The target is a SPOR domain-containing protein from Flavobacteriales, and the sequence shown may be one domain of it. SPOR domains are best known for binding bacterial peptidoglycan.

Target sequence: MRVKFLISLILIFFGHSVANAQDENVIYNDTLTQKLFQIKKDYSKRIFESTYYTIQIYFGDLKSADSILIDFQENYEGIKSELIFETPNYKVRIGEYKDINIASQKLEGIRRTYPGSFIIKLSEL

The site combines three kinds of surface. Strands supply Tyr53, Phe59, Glu86, Asn89, Lys91, Phe118, Ile119, Ile120 and Lys121; helices supply Ile100, Ser104, Leu107 and Arg111; loops supply Gly60, Thr87 and Pro88. It is therefore largely greasy, with a charged and polar patch around Glu86, Asn89 and Lys91.

The binder is a nanobody, numbered sequentially along the chain, like the target.

Starting binder sequence: QVQLVESGGGSVQAGGSLRLSCAASGSVRSINDVGWYRQAPGKQRELVAAISGDGNTYYADFVKGRFTISRDNAKNTVYLQMNSLKPEDTAVYYCKAFVLLGDPGWLMEDYWGQGTQVTVSS

Predicted structure:
Amino acid sequence: MRVKFLISLILIFFGHSVANAQDENVIYNDTLTQKLFQIKKDYSKRIFESTYYTIQIYFGDLKSADSILIDFQENYEGIKSELIFETPNYKVRIGEYKDINIASQKLEGIRRTYPGSFIIKLSEL
Amino acid sequence: QVQLVESGGGSVQAGGSLRLSCAASGSVRSINDVGWYRQAPGKQRELVAAISGDGNTYYADFVKGRFTISRDNAKNTVYLQMNSLKPEDTAVYYCKAFVLLGDPGWLMEDYWGQGTQVTVSS
Repeated sequence: MRVKFLISLILIFFGHSVANAQDENVIYNDTLTQKLFQIKKDYSKRIFESTYYTIQIYFGDLKSADSILIDFQENYEGIKSELIFETPNYKVRIGEYKDINIASQKLEGIRRTYPGSFIIKLSEL
Repeated sequence: QVQLVESGGGSVQAGGSLRLSCAASGSVRSINDVGWYRQAPGKQRELVAAISGDGNTYYADFVKGRFTISRDNAKNTVYLQMNSLKPEDTAVYYCKAFVLLGDPGWLMEDYWGQGTQVTVSS
């Protein structure tokens, strides 16, 4: 068996020798390690596919949130917007971006009208 | 590099009181919404109380009137005062917080604490 590439998994507090290039000798009983690596890969893919960025332009009472939502929709056609209740606040969120750099670019424009806005990283699971 | 550190759990007799704390440390610009959750063995995790960034509160019906949530923004800390404790309140208590990061300063992420055990004996 051979020890390979598994150094990144070792950073999770269970060290295997990183210098395992004494080649001729490495017995690779790493069915468990292969399974753990595949599980991590699948998990990372699921996290990426379900993760997105949005811009929150308001949080607070319902009346203000509704007014801000309407104002946004009148001035920013083509950008997804929604009113959400997350206890205890009503929130207005706009846009859905996979790339934080795109979200950051949009945020700069949004903050001219809604200066308290920020990006939220969310998961749709 | 944000951590939520819970403290104040322990054992108490029925009718007693405990005060839980959830402190955020690291690259923190501010704490936004915070919720306290609990999970008893074999049960699903359930929301107990929540407080918004601007101080609005929520309490689950099963703890209303006995628990009080509050915040100290200068310390980036949220408290759960638990009075008139019952054996049914025995659980691991978790805080969840939305934290606005110190850098880049515009990114909010959610974090969970590690949990603190509360045990109420009759």

In the starting model, CDR3 does much of the work. The binder's Trp106 lies against the target's Leu107, its Leu107 fits among Tyr53, Ile100 and Ile119, and its Met108 covers Phe118. The backbones of Trp106 and Met108 also hydrogen-bond with the target's strand. In CDR1, Asp33 forms a salt bridge with Lys91, although Glu86, of like charge, is close by. In CDR2, Ser52 and Asn56 touch Pro88, and Tyr58 touches Thr87. Every structure and every verdict on binding here is computed from a modelled interface, not measured, so whether any of these designs truly binds is unknown.

The first candidate carries two mutations, D33S in CDR1 and L107F in CDR3. Asp33 holds the salt bridge with Lys91, and the binder's Leu107 sits among Tyr53, Ile100 and Ile119. According to the structural model, D33S with L107F decreases binding to the target, and the working design stays as it was. Neither new residue is placed reliably. Serine has no charge to offer Lys91, which may contribute, but the pair leaves the share of each mutation open.

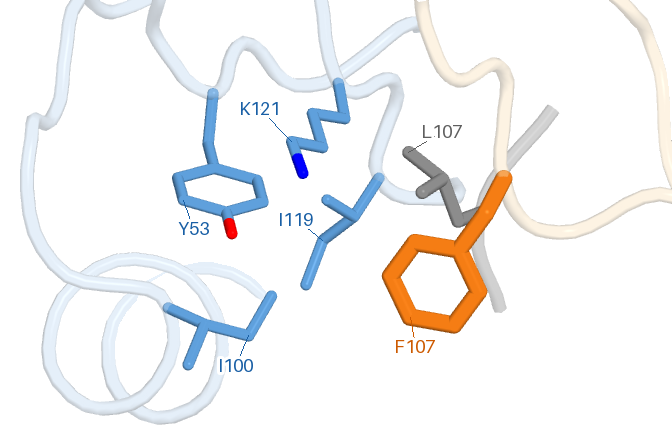
L107F in the binder, with the old side chain in gray, the new one in orange and the target's Tyr53, Ile100, Ile119 and Lys121 in blue. Here and below, any dashes link polar atoms that lie close in one sampled model; the discussion ignores those that don't recur across predictions.

The next candidate has D33S alone, again replacing the aspartate that pairs with Lys91 and lies near Glu86. With D33S applied, binding to the target is presumably reduced, and the mutation is not kept. The model gives Ser33 no dependable position. The likely reason is charge: serine removes an awkward neighbor for Glu86, but also the partner of Lys91.

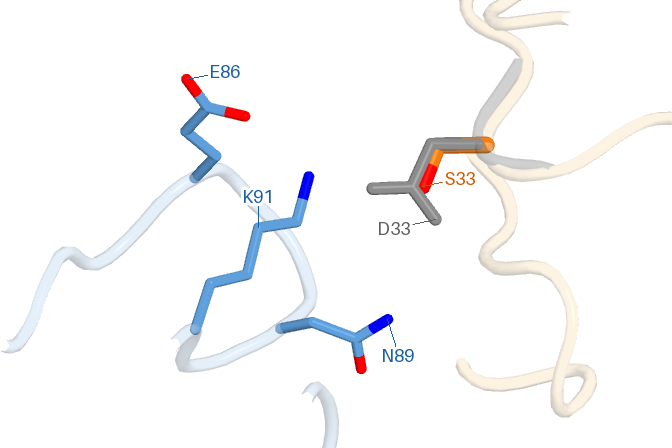
D33S in the binder, laid onto the earlier design's pose, near the target's Glu86, Asn89 and Lys91.

Another candidate joins M108K and E109D, neighbors in CDR3. Met108 covers Phe118 and makes backbone hydrogen bonds with Ile119 and Lys121; Glu109 only grazes Lys121. With M108K and E109D, predicted binding comes out weaker than for the working design, which is retained. The new side chains cannot be located with confidence. A lysine at 108 would bring positive charge toward greasy Phe118 and like-charged Lys121, a plausible handicap, though E109D may also play a part.

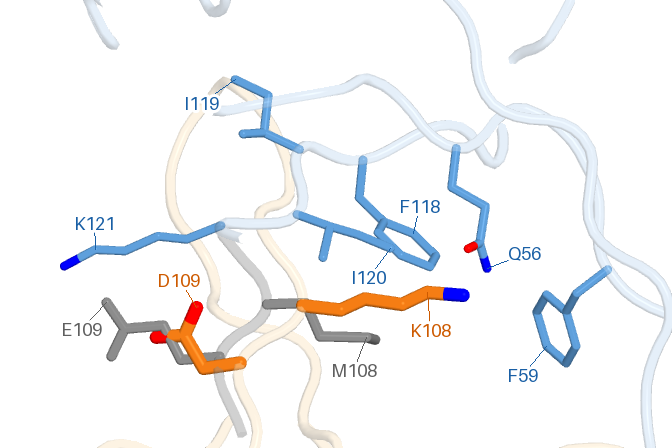
M108K and E109D in the binder, laid onto the earlier design's pose, with the target's Phe118, Ile119 and Lys121 among the residues drawn.

Here D33S is combined with N56A in CDR2. Asp33 has its salt bridge with Lys91, and Asn56 rests on Pro88. In terms of predicted binding, D33S with N56A is a step backward from the working design, so neither mutation is adopted. Both new residues lack a trustworthy placement. Losing the charge opposite Lys91 is again a likely factor; what N56A adds cannot be separated.

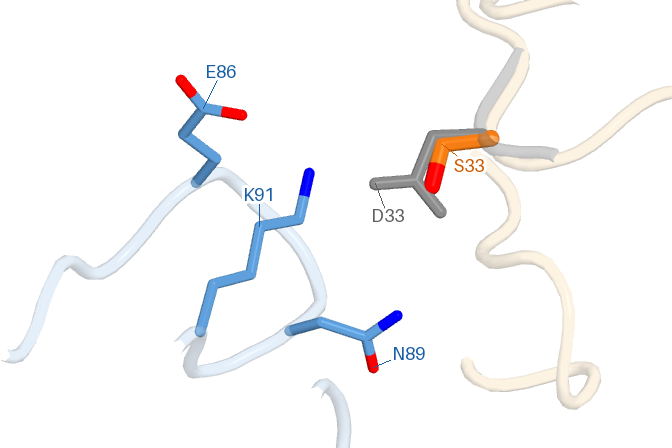
D33S in the binder, laid onto the earlier design's pose, beside the target's Glu86, Asn89 and Lys91.

Two CDR3 mutations come together next, L100F and M108A. Leu100 has no lasting contact with the target, while Met108 covers Phe118 and bonds through its backbone to Ile119 and Lys121. According to the structural model, L100F with M108A increases binding to the target, and both are carried forward. Phe100 now lies against Phe118, and Ala108 keeps all the contacts of the methionine. An added aromatic contact may explain the gain, but the two mutations are not tested apart.

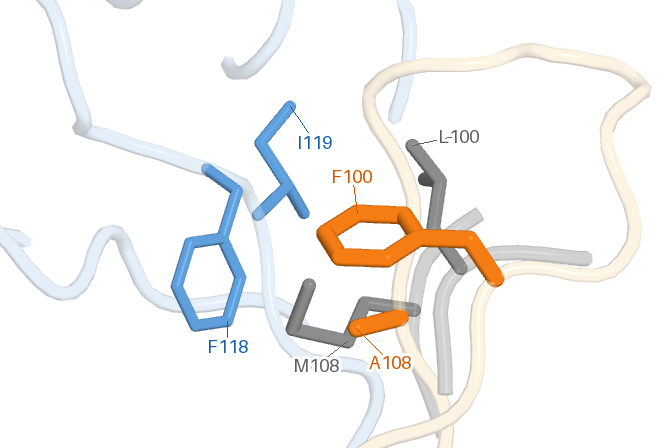
M108A and L100F in the binder, with the old binder laid onto the new pose, near the target's Phe118 and Ile119.

In CDR2, the candidate S52G replaces a serine that rests on Pro88. With S52G applied, binding to the target is presumably enhanced, and Gly52 joins the working design. The glycine itself only skims Pro88, but nearby Ala50 now meets Thr87 and Asp54 meets Phe59. Asp33 also comes near Glu86, a like charge that should not help. Perhaps the smaller residue lets its neighbors sit closer.

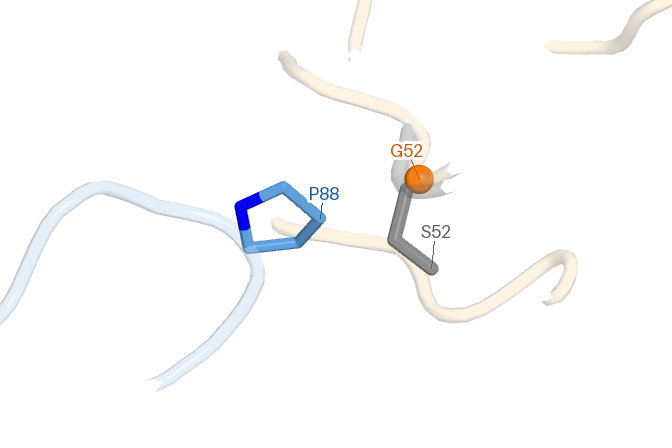
S52G in the binder, with the old binder laid onto the new pose, near the target's Pro88.

The next candidate pairs W106P with A108M, which restores the original methionine. Trp106 now spans the target's Ile100, Ser104, Leu107 and Ile119, with a backbone hydrogen bond to Ile119; Ala108 touches Phe118 and bonds through its backbone to Ile119 and Lys121. With W106P and A108M, predicted binding comes out far weaker than for the working design, which stands. Neither replacement settles into a reliable position. Proline lacks the broad aromatic surface of tryptophan, a probable cause, though A108M is changed too.

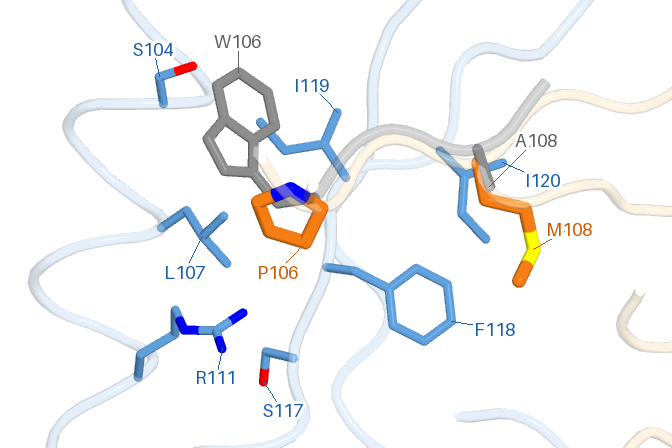
W106P and A108M in the binder, with the target's Ser104, Leu107, Phe118 and Ile119 among the residues drawn.

A candidate with D33W and F100S alters CDR1 and CDR3 at once. Asp33 pairs with Lys91 near Glu86, and Phe100 lies against Phe118. In terms of predicted binding, D33W with F100S is a large step backward from the working design, and both are dropped. Trp33 reaches Phe59 and Phe118, but Ser100 has no steady contact. The whole pose shifts, and Leu47 and Ala50 lose Thr87. Tryptophan cannot replace the charge that met Lys91, which may outweigh its new contacts; the share of F100S is unresolved.

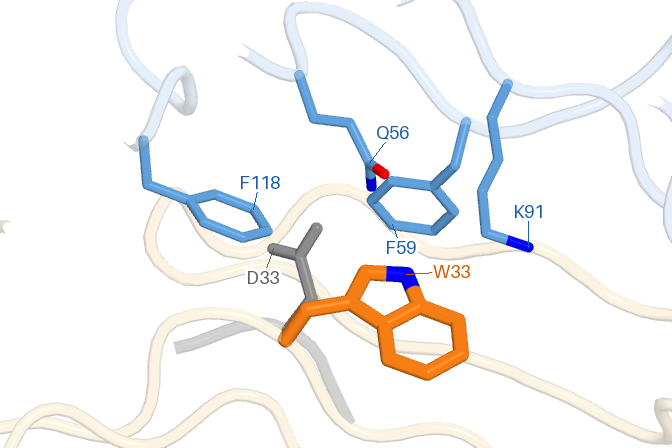
D33W in the binder, with the old binder laid onto the new pose, near the target's Gln56, Phe59, Lys91 and Phe118.

W106P is now tried alone, at the tryptophan that spans Ile100, Ser104, Leu107 and Ile119 of the target. According to the structural model, W106P strongly decreases binding to the target, and Trp106 remains. Pro106 has no dependable placement. With no other mutation present, the loss belongs to this position, and the likely reason is the missing aromatic bulk.

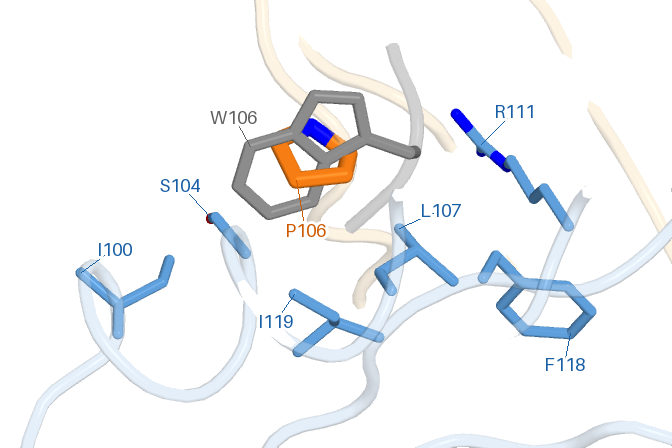
W106P in the binder, facing the target's Ile100, Ser104, Leu107, Arg111, Phe118 and Ile119.

The following candidate combines D54N in CDR2 with W106P. Asp54 lies on Phe59, and Trp106 has its wide set of contacts. With D54N and W106P applied, binding to the target is presumably reduced, and the working design is unchanged. Pro106 keeps the target's Leu107 and Ile119, including the backbone bond, but loses Ile100 and Ser104. Asn54 has no steady contact, and as the pose shifts, Asp33 gives up its salt bridge with Lys91. The smaller side chain at 106 probably contributes; D54N cannot be judged from this pair.

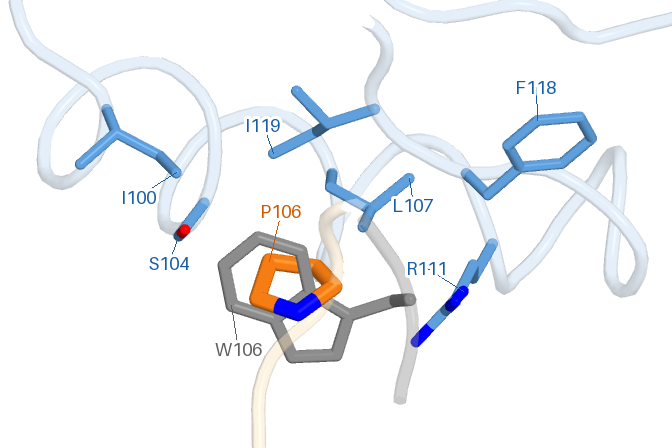
W106P in the D54N, W106P candidate, facing the target's Ile100, Ser104, Leu107, Arg111, Phe118 and Ile119.

L107V is a small change within CDR3, at the binder leucine held by Tyr53, Ile100 and Ile119. With L107V, predicted binding comes out far weaker than for the working design, so the leucine stays. Val107 still touches Ile100 and Ile119 but no longer Tyr53. The pose also moves, and Asp33 loses its salt bridge with Lys91. Valine is shorter than leucine, and probably fills this pocket less well.

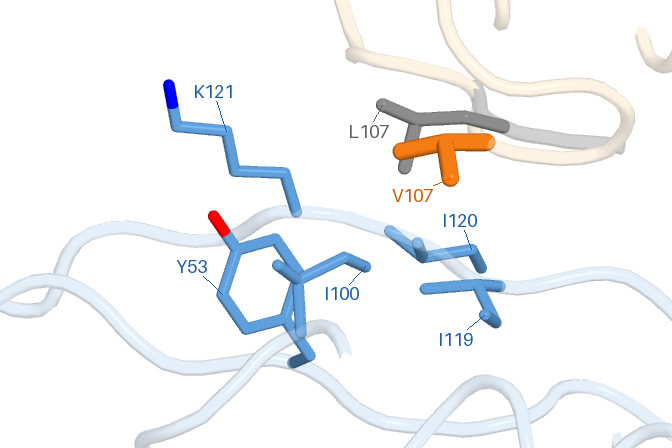
L107V in the binder, near the target's Tyr53, Ile100, Ile119, Ile120 and Lys121.

The next candidate unites T57P in CDR2 with A108T in CDR3. Thr57 just brushes Pro88; Ala108 touches Phe118 and bonds through its backbone to Ile119 and Lys121. In terms of predicted binding, T57P with A108T is a large step backward from the working design, and neither is retained. The model cannot place either residue firmly. Threonine brings a polar group toward Phe118, which may hurt, but T57P could matter as much.

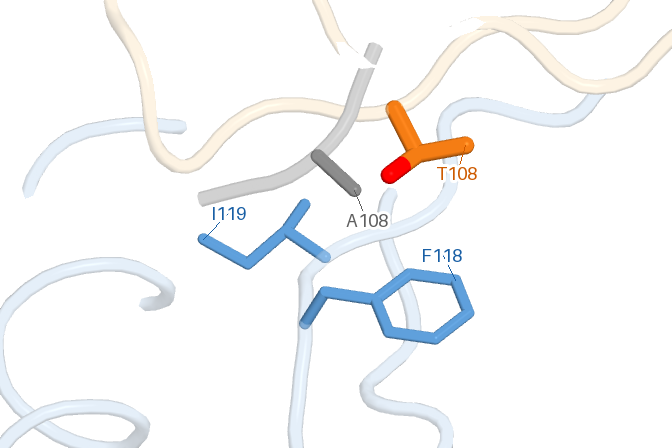
A108T in the binder, beside the target's Phe118 and Ile119.

D54N returns, this time with D110S in CDR3. Asp54 lies on Phe59, and Asp110 scarcely meets Lys121. According to the structural model, D54N with D110S increases binding to the target, and both enter the working design. Asn54 keeps Phe59 and gains a hydrogen bond to Asn89, while Ser110 has no steady contact and Asn56 loses its bond to the backbone of Pro88. The new polar contact at 54 may help, though the pair does not show which mutation matters.

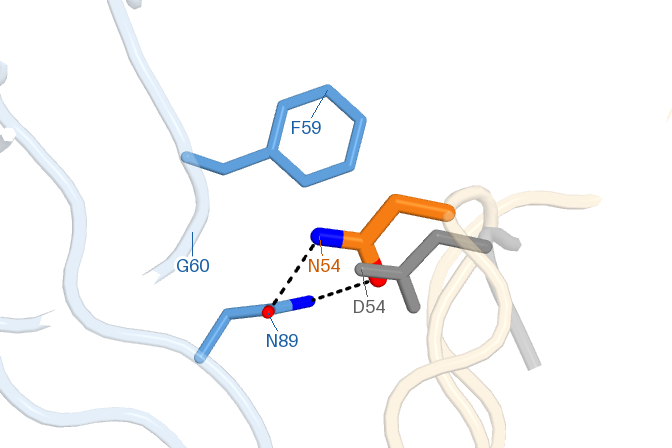
D54N in the binder, near the target's Phe59, Gly60 and Asn89.

A further candidate brings in two leucines, G52L and F100L. Gly52 lightly touches Pro88 and Asn89, and Phe100 lies against Phe118. With G52L and F100L applied, binding to the target is presumably much reduced, and both are set aside. Neither leucine has a credible position. Added bulk at 52 and a lost aromatic ring at 100 are both possible causes, and the pair cannot rank them.

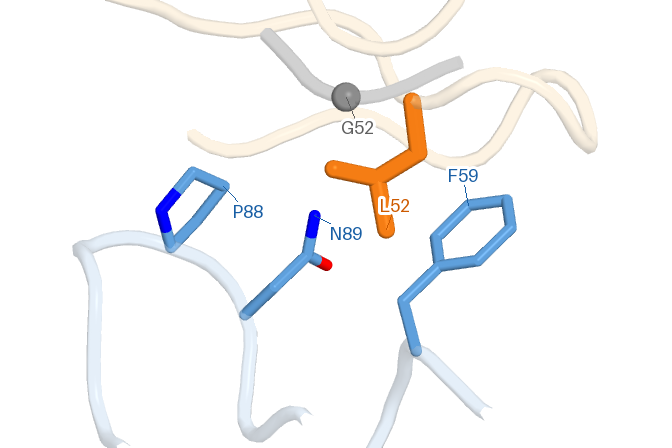
G52L in the binder, near the target's Phe59, Pro88 and Asn89.

F98L acts at the start of CDR3, where Phe98 touches Glu86 and Ile120. With F98L, predicted binding comes out stronger than for the working design, and Leu98 is carried forward. The leucine keeps Ile120 and exchanges Glu86 for Phe118. A greasy side chain probably suits Phe118 better than it suits a charged glutamate.

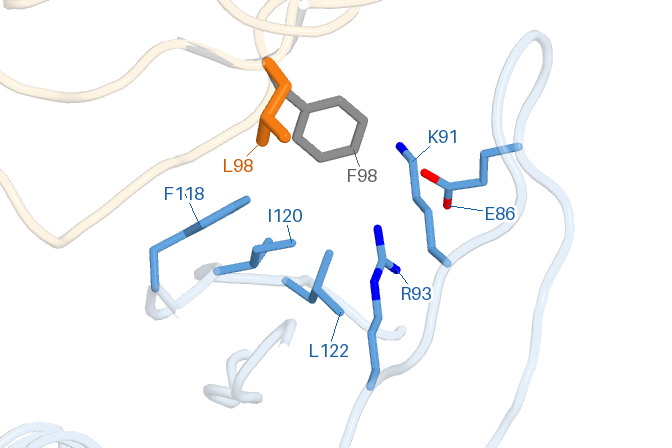
F98L in the binder, with the target's Glu86, Phe118 and Ile120 among the residues drawn.

Another candidate places D103T beside W106P in CDR3. Asp103 has no steady contact, while Trp106 covers Ile100, Ser104, Leu107 and Ile119 of the target. In terms of predicted binding, D103T with W106P is a step backward from the working design, which is kept. Thr103 still touches nothing. Pro106 meets the target's Leu107, Arg111 and Phe118 and retains the backbone bond to Ile119, but the binder's Leu107 loses Ile100. The lost aromatic bulk is again the likelier cause, with D103T untested alone.

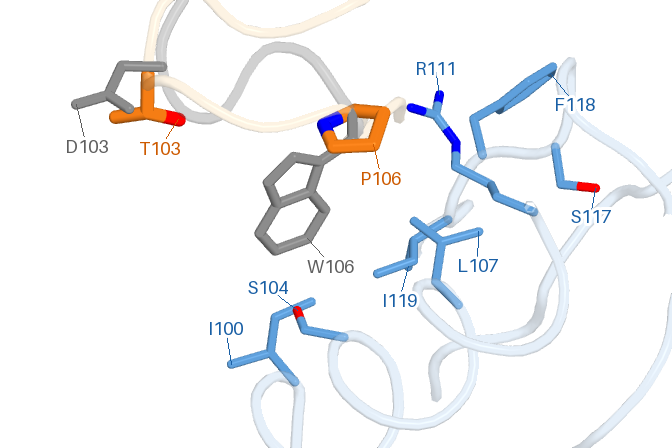
W106P and D103T in the binder, with the target's Ile100, Ser104, Leu107 and Ile119 among the residues drawn.

G105I changes a CDR3 glycine that has no steady contact with the target. According to the structural model, G105I decreases binding to the target, and Gly105 stays. Ile105 makes no steady contact either, so the contacts do not explain the loss.

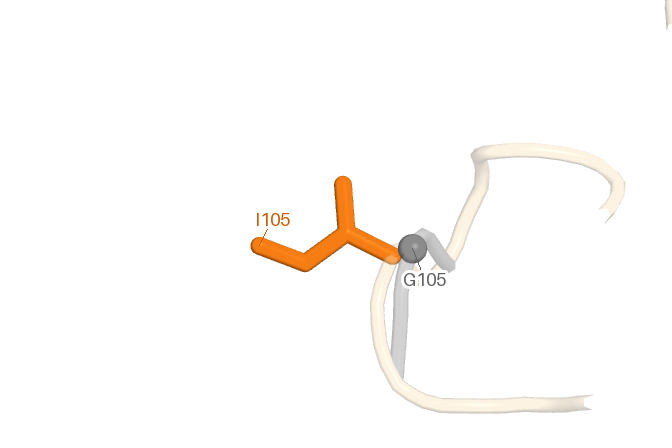
G105I in the binder, with no target residue close enough to be drawn.

The best design overall is thus the one that F98L completes. It carries S52G, D54N, F98L, L100F, M108A and D110S, and is predicted to bind far better than the starting binder.

Final binder sequence: QVQLVESGGGSVQAGGSLRLSCAASGSVRSINDVGWYRQAPGKQRELVAAIGGNGNTYYADFVKGRFTISRDNAKNTVYLQMNSLKPEDTAVYYCKALVFLGDPGWLAESYWGQGTQVTVSS

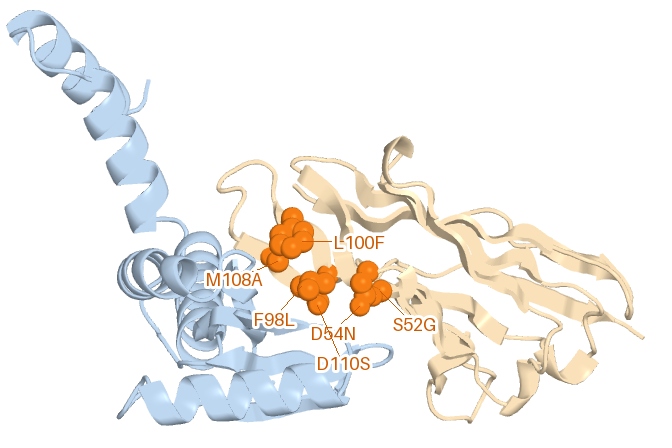
The whole final complex, with the target in pale blue, the binder in pale orange and the side chains that differ from the start as orange spheres.

For this target, the predictions favor a binder whose CDR3 covers the greasy surface. Position 106 wants a large aromatic: tryptophan spans the target's Ile100, Ser104, Leu107 and Ile119, and proline fares worse each time, once as the only change. Position 107 wants leucine, since valine alone costs much; phenylalanine was seen only alongside D33S. Position 98 favors leucine over phenylalanine, against Phe118 and Ile120.

At 108, a small nonpolar alanine keeps the contact with Phe118 and the backbone bonds to Ile119 and Lys121. Lysine and threonine there look doubtful, though each came with another mutation. Phenylalanine at 100 is promising beside Phe118, but was never isolated.

Around the polar patch, position 33 wants an acid to pair with Lys91, as serine alone is predicted to weaken binding. Position 52 favors glycine over serine, and bulk there is a risk not tested alone. Asparagine at 54 can meet both Phe59 and Asn89, but its benefit is not separated from that of D110S. The main things to avoid are trimming the side chains at 106 and 107, removing the charge at 33, and replacing Gly105 with isoleucine, even though that glycine touches nothing.